# Refining a minibinder against a DUF559 domain-containing protein

The target is a DUF559 domain-containing protein from Bifidobacterium margollesii, possibly a single domain of it.

Target sequence: MTGFMKKDSELCSSRQRVICTRLAEQIGIAPTFSLAVLVMRAGLGRPEANFRIDLPDGGYRLVDLAYPDLKLAIEYQGAYHADPSQMRADASRWNQLRALGWEIVFVTADDLRTDRTRRLIIEVIRATMRRQAILLNLAAVL

Starting minibinder, 78 residues: QSKAERLAKDLEKLMRQQLGKVIRKVKEDSDDDDSDDPKEKLKLIFMIIQAVMSEMIDEVKEYFKEEEEEEKKKKKKK

Co-folded model of the target and the binder:
């Protein structure tokens, strides 16, 4: 039985998209996707999104983007955290990742605002990739 | 085999990973005391997915526009 009466209503399609886009920005999905596209356009390869890194204490950390073979994480820093205990817990988890050999590049909205700042953050990521490749290659030789 | 085919595979993977994040975030925002209808929650998830997909498609369209302009510049040099 074809009871599907209403196609998408003309009354709210564009406005609903705007509202949902704002919600997706609040969750941080759109900036992270744009960053993934940006690094791919720069020729750095496809990162993994929403990547899980297991910690020795049995916990884990989800990072926005990762190049796991290089132990490089890229985090979009969008929202200000008002809770100081959450900020302290986040810092501790980042230090745990660094102890495991991970490097983290933090990207802000300002880093993505203009062509110039986008080029600069791409060069930071590229330089970090080169350092990680060297460090991991040295570890493999020993 | 083509740039478009590889890009489509990469974007599909990124999309799936981001959609998993949407589902998790909406579940985490649910309140036990909230009278939220599961049907309304699913509707919100679909609307966010639609918005995210539309935005990603627009980025892909811009990507291919820039690729075509770069190819035209290389042909003019020859």
């Amino acid at each position: 039985m074809t009871g599907f009466m209403k196609k998408d209503s003309e009354l709210c399609s564009s406005r609903q998209r705007v509202i949902c886009t704002r919600l997706a920005e609040q969750i941080g999905i759109a900036p992270t996707f744009s960053l993934a596209v940006l690094v791919m356009r720069a020729g750095l390869g496809r990162p993994e999104a929403n990547f899980r890194i297991d910690l020795p204490d049995g916990g884990y950390r989800l990072v926005d983007l990762a190049y796991p073979d290089l132990k490089l994480a890229i985090e979009y820093q969008g929202a200000y955290h008002a809770d100081p205990s959450q900020m302290r817990a986040d810092a501790s988890r980042w230090n745990q990742l660094r102890a495991l050999g991970w490097e983290i590049v933090f990207v802000t909205a300002d880093d993505l605002r203009t062509d110039r700042t986008r080029r600069l953050i791409i060069e930071v990521i590229r330089a970090t990739m080169r350092r990680q490749a060297i460090l991991l290659n040295l570890a493999a030789v020993l | 085999q083509s740039k478009a085919e590889r890009l489509a595979k990469d974007l599909e993977k990124l999309m799936r990973q981001q959609l998993g994040k949407v589902i998790r975030k909406v579940k985490e925002d649910s309140d036990d005391d909230d009278s939220d209808d599961p049907k309304e929650k699913l509707k919100l998830i679909f609307m966010i997915i639609q918005a995210v997909m539309s935005e990603m498609i627009d980025e892909v369209k811009e990507y291919f526009k820039e690729e075509e302009e770069e190819e035209k510049k290389k042909k003019k040099k020859k």

The target site is largely helical. Its hydrophobic surface includes C20, L23, A24, I27 and I29 and continues through F33, A36, V37 and M40. Charged and polar groups come from helical residues such as T32, S34 and R41, and from the loop residues R46, E48, N50 and D64.

Every structure and outcome here comes from a structure prediction model, and no binding was measured. Each candidate introduces mutations into the best binder so far, called the incumbent. The first incumbent is the starting design, which the model cannot place reliably on the target.

## 1. Positions 17 and 59

Changing Q to G at position 17 and E to H at position 59 is disfavored by the calculation. The positions lie in the binder's first and second helices, respectively. Neither design docks convincingly, so contacts offer no explanation. Glycine tends to destabilize helices, but its effect cannot be separated from that of the histidine. The starting design stays.

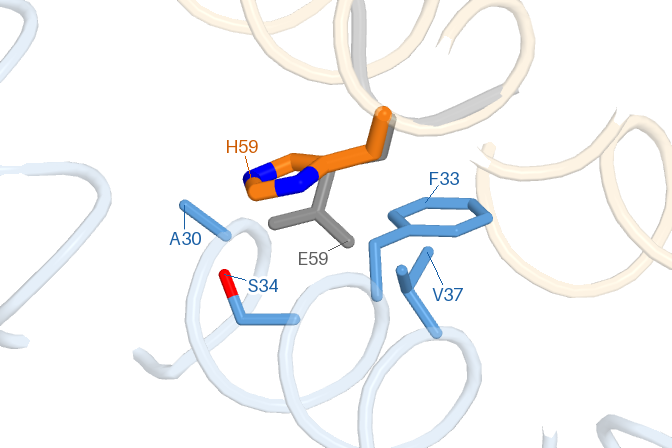
E to H at position 59 near target A30, F33, S34 and V37, with the old binder overlaid on the new pose, the old side chain gray, the new one orange and target residues blue. These views use one predicted model apiece and draw its polar contacts as dashes; the text follows the consensus of the predictions, so the two can differ.

## 2. Position 29

The mutation D to K at position 29 is predicted to improve binding. The binder now has an interpretable pose, in which K29, on the first helix, grazes target L23. Lysine's long hydrocarbon stem may suit a leucine neighbor better than a short carboxylate does, although so light a contact hardly explains the gain. This candidate becomes the incumbent.

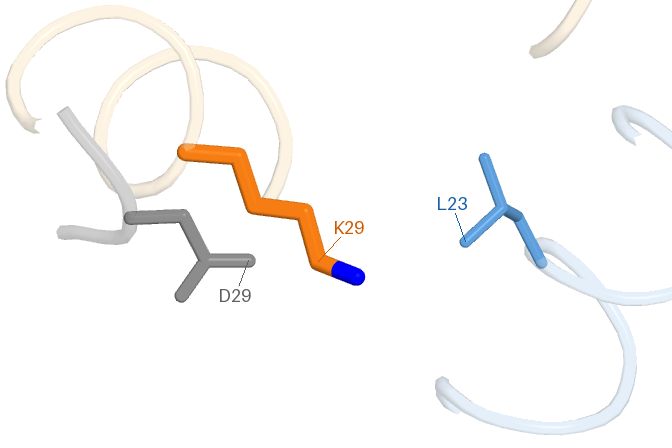
D to K at position 29, beside target L23.

## 3. Position 43

With K to L at position 43, predicted affinity falls. Binder K43, on the second helix, has no lasting contact with the target, yet with leucine the binder's placement becomes uncertain again. The effect may be indirect, perhaps through how the binder folds or presents its surface. Lysine stays.

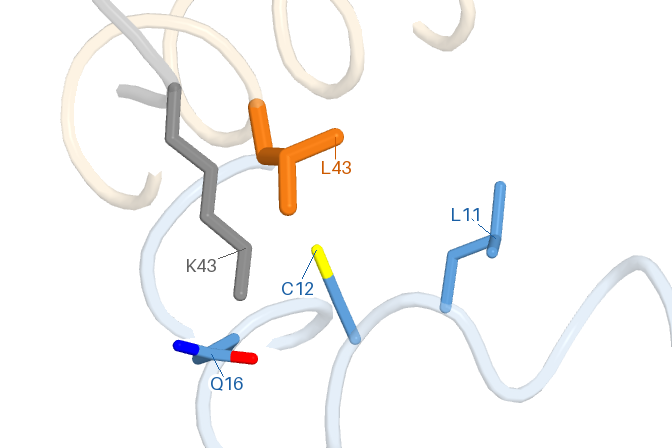
K to L at position 43, with target L11, C12 and Q16.

## 4. Position 7

Changing L to D at position 7 is favored by the calculation. Both side chains only brush target M40 from the first helix, but elsewhere binder E66 now rests against target R41. A position so lightly engaged may suit a polar residue, and a negative charge could complement the arginines at this end of the site. D7 is carried forward.

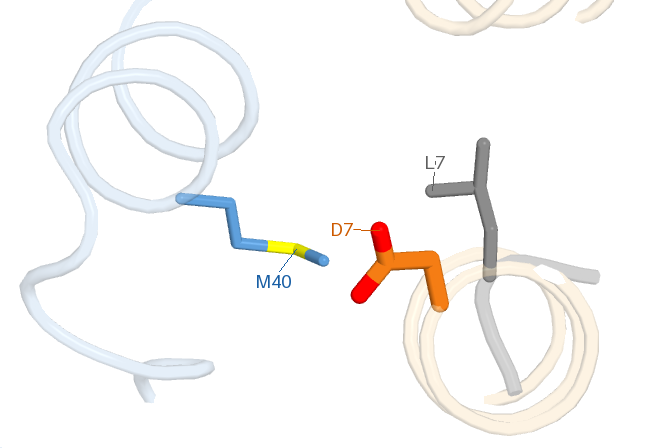
L to D at position 7, beside target M40.

## 5. Positions 13 and 18

Together, K to I at position 13 and Q to H at position 18 are predicted to strengthen binding. Binder K13 holds a positive charge close to target R46. Isoleucine keeps the packing and presumably relieves the repulsion.

Farther along the first helix, Q18 hydrogen bonds to the backbone of target I29. Histidine bonds to target T32 instead, while still lying against T32, F33 and A49. Either mutation could account for the gain, and both are kept.

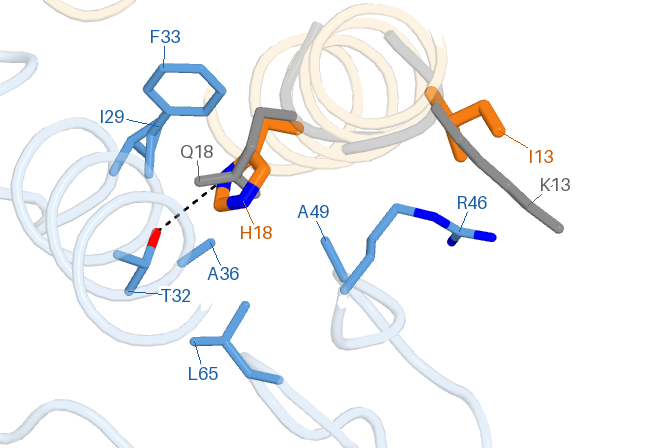
Q to H at position 18 and K to I at position 13, with target I29, T32, F33, R46 and A49.

## 6. Positions 47, 48 and 55

This candidate combines M to G at position 47, I to T at position 48 and E to A at position 55, and predicted affinity is about unchanged. All three sit on the second helix. Position 47 loses a faint contact with target C12, and position 55 still skims target A30. Position 48 shifts from target C20 to L23 and A24, while binder L44 also reaches L23. The new packing may be offset by glycine's cost to the helix. None of the three is adopted.

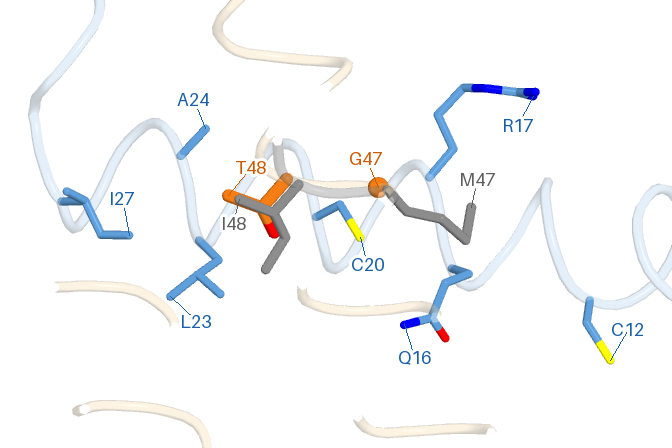
I to T at position 48 and M to G at position 47, with target C12, C20, L23 and A24.

## 7. Position 7

The mutation D to M at position 7 is predicted to be harmful. Aspartate lightly touches target M40, whereas methionine finds no stable partner. Both leucine and methionine fare worse than aspartate, suggesting that polarity or charge matters more here than hydrophobic bulk. D7 remains.

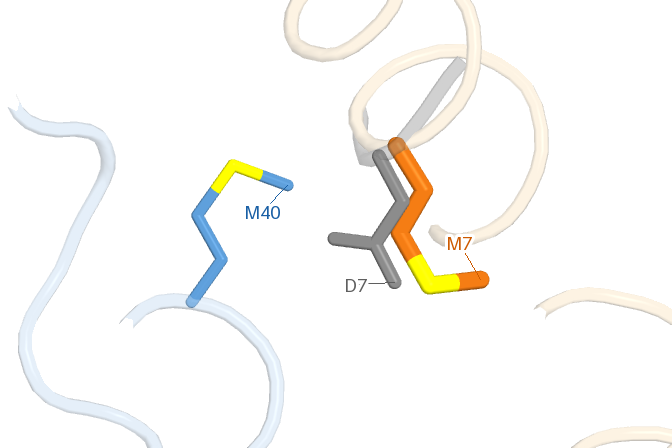
D to M at position 7, beside target M40.

## 8. Positions 48, 51 and 66

Predicted affinity rises with I to V at position 48, A to V at position 51 and E to K at position 66. Binder V48 trades target C20 for L23 and A24, and binder L44 settles against L23 too. V51 just reaches target C20, T21 and A24, where alanine had no consistent contact. K66 gives up glutamate's salt bridge to target R41 but still lies against it.

The valines may fit this hydrophobic patch well enough to outweigh the lost charge pair. However, candidate 6 shows a similar shift at position 48 without a gain, and no mutation is isolated here. All three enter the incumbent.

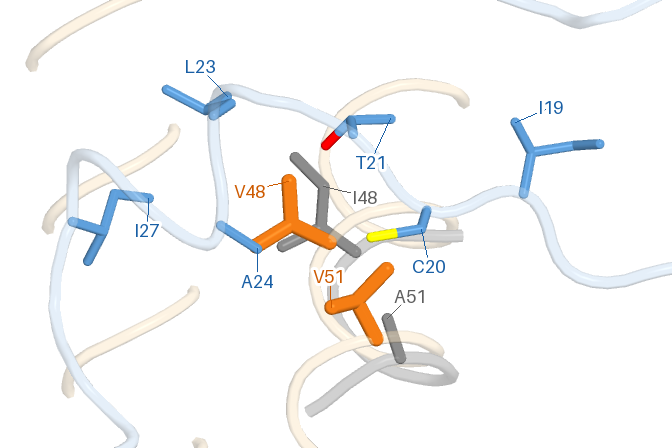
I to V at position 48 and A to V at position 51, with target C20, T21, L23 and A24.

## 9. Position 63

Changing Y to F at position 63 is predicted to be harmless, with no clear benefit. On the second helix, either ring rests on target V37 and R41, and a backbone hydrogen bond to R41 persists. Phenylalanine also meets target M40. The hydroxyl appears dispensable, but the incumbent keeps Y63.

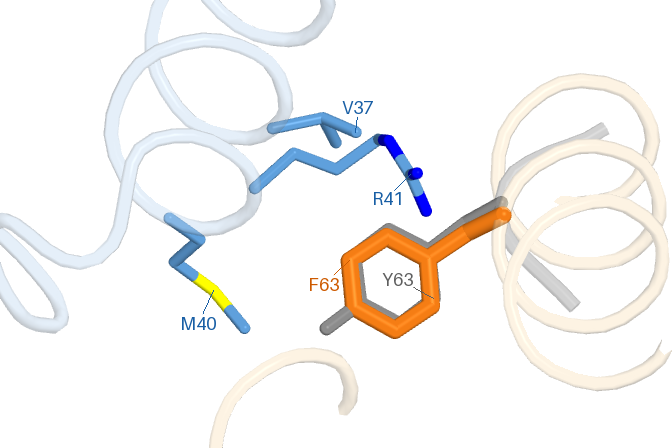
Y to F at position 63, with target V37, M40 and R41.

## 10. Position 18

The mutation H to E at position 18 is predicted to weaken binding. Glutamate retains the hydrogen bond to target T32 and touches I29, F33 and A49, but lacks the bond that histidine makes to the F33 backbone in the incumbent. Binder R24 also leaves target L62. A carboxylate is probably costly to shield from water among these nonpolar groups. Histidine stays.

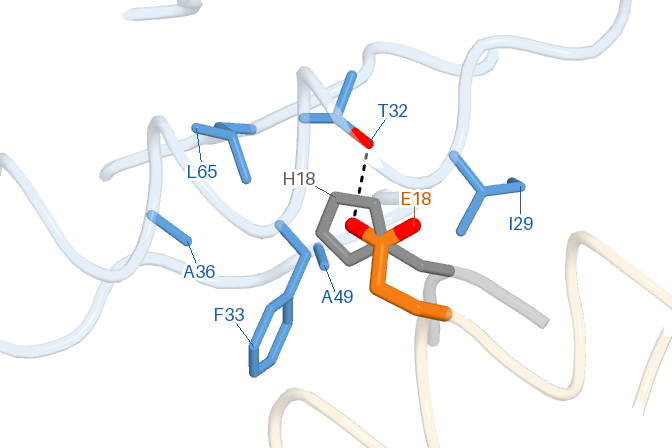
H to E at position 18, with target I29, T32, F33 and A49.

## 11. Position 11

Changing L to Q at position 11 is predicted to impair binding. Binder L11, on the first helix, sits against target M40, while glutamine only skims F33, V37 and M40. The contact between binder R24 and target L62 is again lost. An amide seems a poor substitute for leucine on this hydrophobic surface, and L11 is retained.

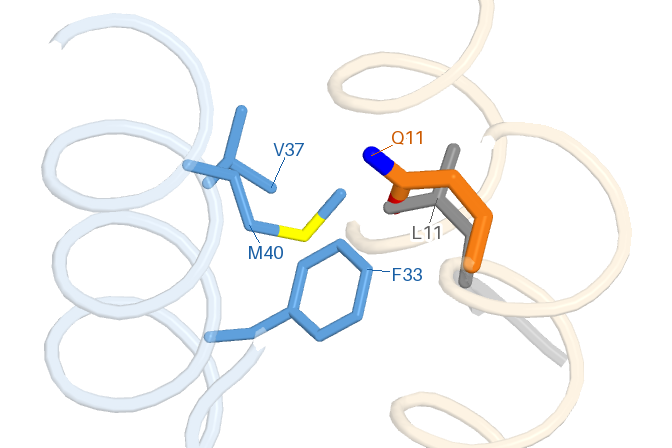
L to Q at position 11, with target F33, V37 and M40.

## 12. Position 47

With M to E at position 47, predicted affinity holds about level. Methionine has no persistent target contact in this incumbent, whereas glutamate touches target Q16 and hydrogen bonds to it. Such a bond may add little because it replaces bonds to water. The incumbent is unchanged.

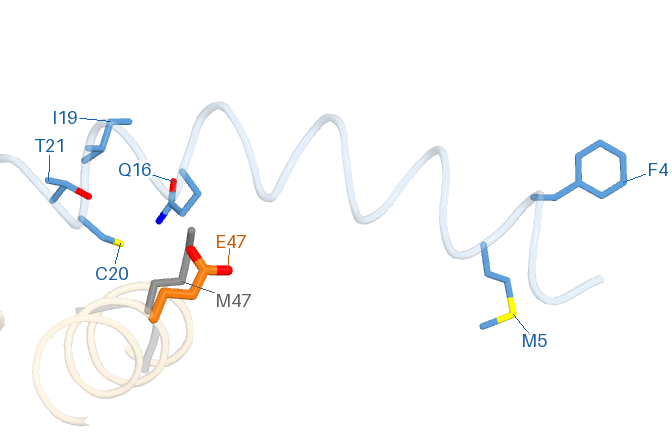
M to E at position 47, with target Q16, I19 and C20.

## 13. Positions 47 and 55

Pairing M to Q at position 47 with E to Y at position 55 is predicted to be neutral. Binder Q47 gains a hydrogen bond to target Q16. Y55 keeps glutamate's contact with target A30 and adds hydrogen bonds to the A30 backbone and to S34, but binder E59 loses its packing against S34. The gains and the loss may cancel, and neither mutation is kept.

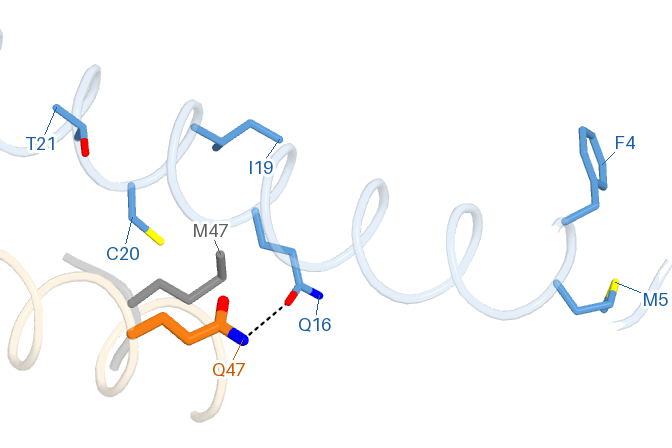
M to Q at position 47, with target Q16, I19 and C20.

## 14. Position 50

The mutation Q to D at position 50 makes little difference to predicted binding. Neither side chain engages the target consistently from this spot on the second helix, which probably explains the tolerance. Glutamine remains.

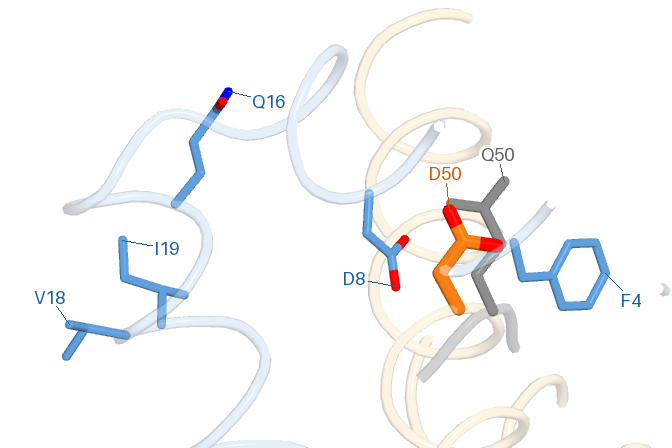
Q to D at position 50, with target F4, D8, Q16, V18 and I19.

## 15. Positions 15 and 51

Combining M to Y at position 15 with V to M at position 51 is strongly disfavored by the calculation. Binder M15 lies against target F33, which tyrosine scarcely reaches. M51 makes fuller contact with target C20 but loses valine's light touch on T21 and A24.

The losses spread along the first helix: H18 no longer hydrogen bonds to target T32, and R24 loses both its bond to target N50 and its contact with L62. The larger side chains may push the binder out of position, though neither can be blamed alone. Both are discarded.

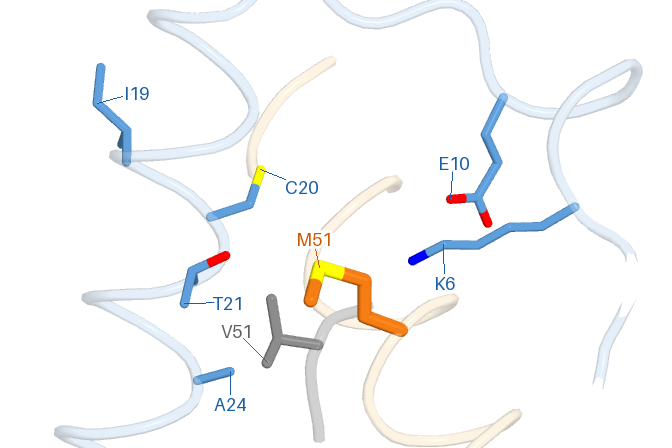
V to M at position 51, with target C20, T21 and A24.

## 16. Positions 21 and 59

Changing K to A at position 21 and E to D at position 59 is predicted to be helpful. Binder A21 still touches target N50 but gives up lysine's contact with I29 and its salt bridge to D64. D59, like glutamate, rests on target F33 and S34 and hydrogen bonds to S34.

Elsewhere, binder H18, V22 and K25 gain contacts with target A49, I27 and I29, respectively. The hydrogen bond from H18 to target T32 disappears, as does the backbone bond between Y63 and target R41. Shorter side chains may let the helices settle more closely, with packing repaying the lost polar interactions. The pair is carried forward, with the credit undivided.

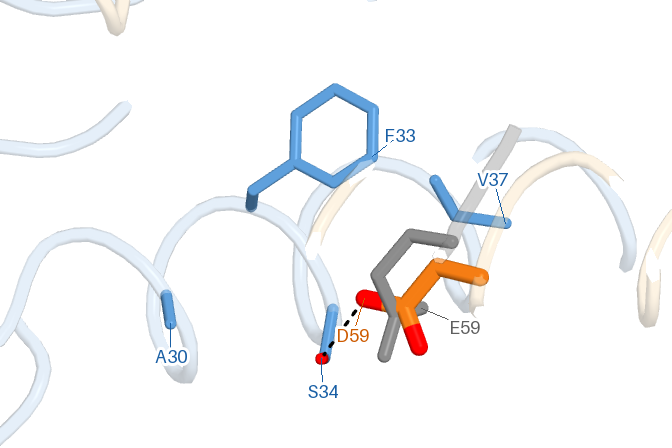
E to D at position 59, with target A30, F33, S34 and V37.

## 17. Position 18

With H to F at position 18, predicted affinity falls. Phenylalanine keeps histidine's contacts with target I29, T32, F33 and A49 and extends to A36 and L65. However, binder L14 parts from target F33, and binder V22 from target I27. The larger ring seems to gain its contacts at its neighbors' expense. H18 stays.

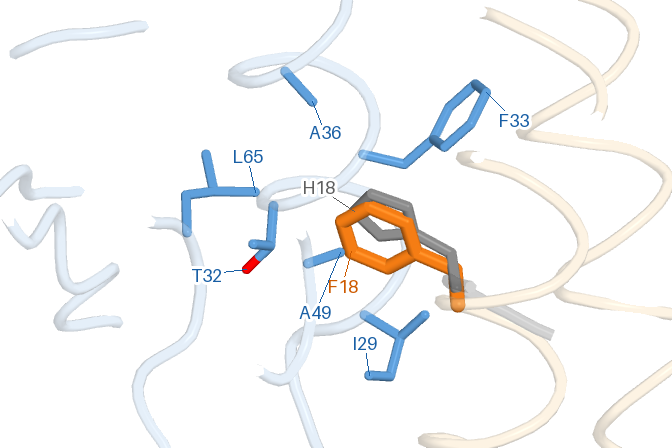
H to F at position 18, with target I29, T32, F33, A36, A49 and L65.

## The final design

The best design is candidate 16, which has a confidently modelled interface and is predicted to bind far better than the start. Its new residues are D7, I13, H18, A21, K29, V48, V51, D59 and K66.

Final sequence: QSKAERDAKDLEILMRQHLGAVIRKVKEKSDDDDSDDPKEKLKLIFMVIQVVMSEMIDDVKEYFKKEEEEEKKKKKKK

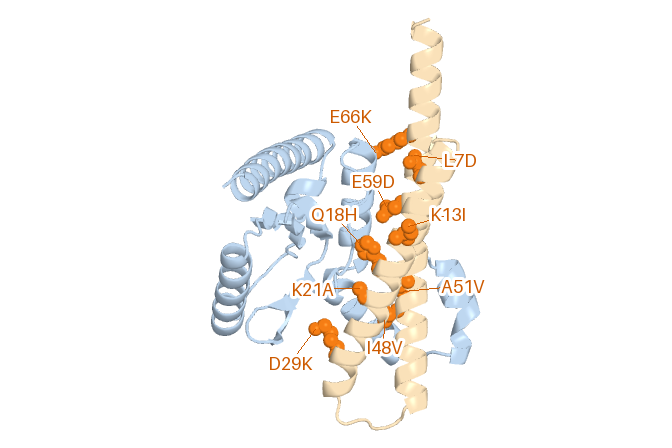
The whole final complex, with the target pale blue, the binder pale orange and side chains that differ from the start as orange spheres.

## What this target wants from a binder

The predictions favor two helices covering the target's hydrophobic surface with closely fitting side chains. On the first helix, nonpolar L11, L14 and M15 cover target M40, A36 and F33. Histidine at position 18 is preferred to glutamate or phenylalanine beside target I29, T32 and F33. Binder V22, V26, K25 and K29 extend the interface over target L23, I27 and I29.

On the second helix, L44 and the compact V48 and V51 meet the target patch of C20, L23 and A24, while M56 and V60 meet target F33. Either tyrosine or phenylalanine serves at position 63, against target V37 and R41.

Around this core, the calculation favors aspartate over hydrophobic residues at position 7, and lysine at positions 29 and 43. An uncharged residue at 13, a small one at 21 and a short acid at 59 are supported only as parts of combinations. Binder D10 and E67 form salt bridges with target R46 and R41, though neither is tested by mutation. K66 puts a like charge beside target R41 and may simply be a passenger.

The predictions argue against a polar residue at position 11, a negative charge or larger ring at 18, and added bulk at 15 and 51 together. New hydrogen bonds from positions 47 and 55 bring no clear computed gain, so a new contact is best judged alongside what the rest of the interface keeps or loses.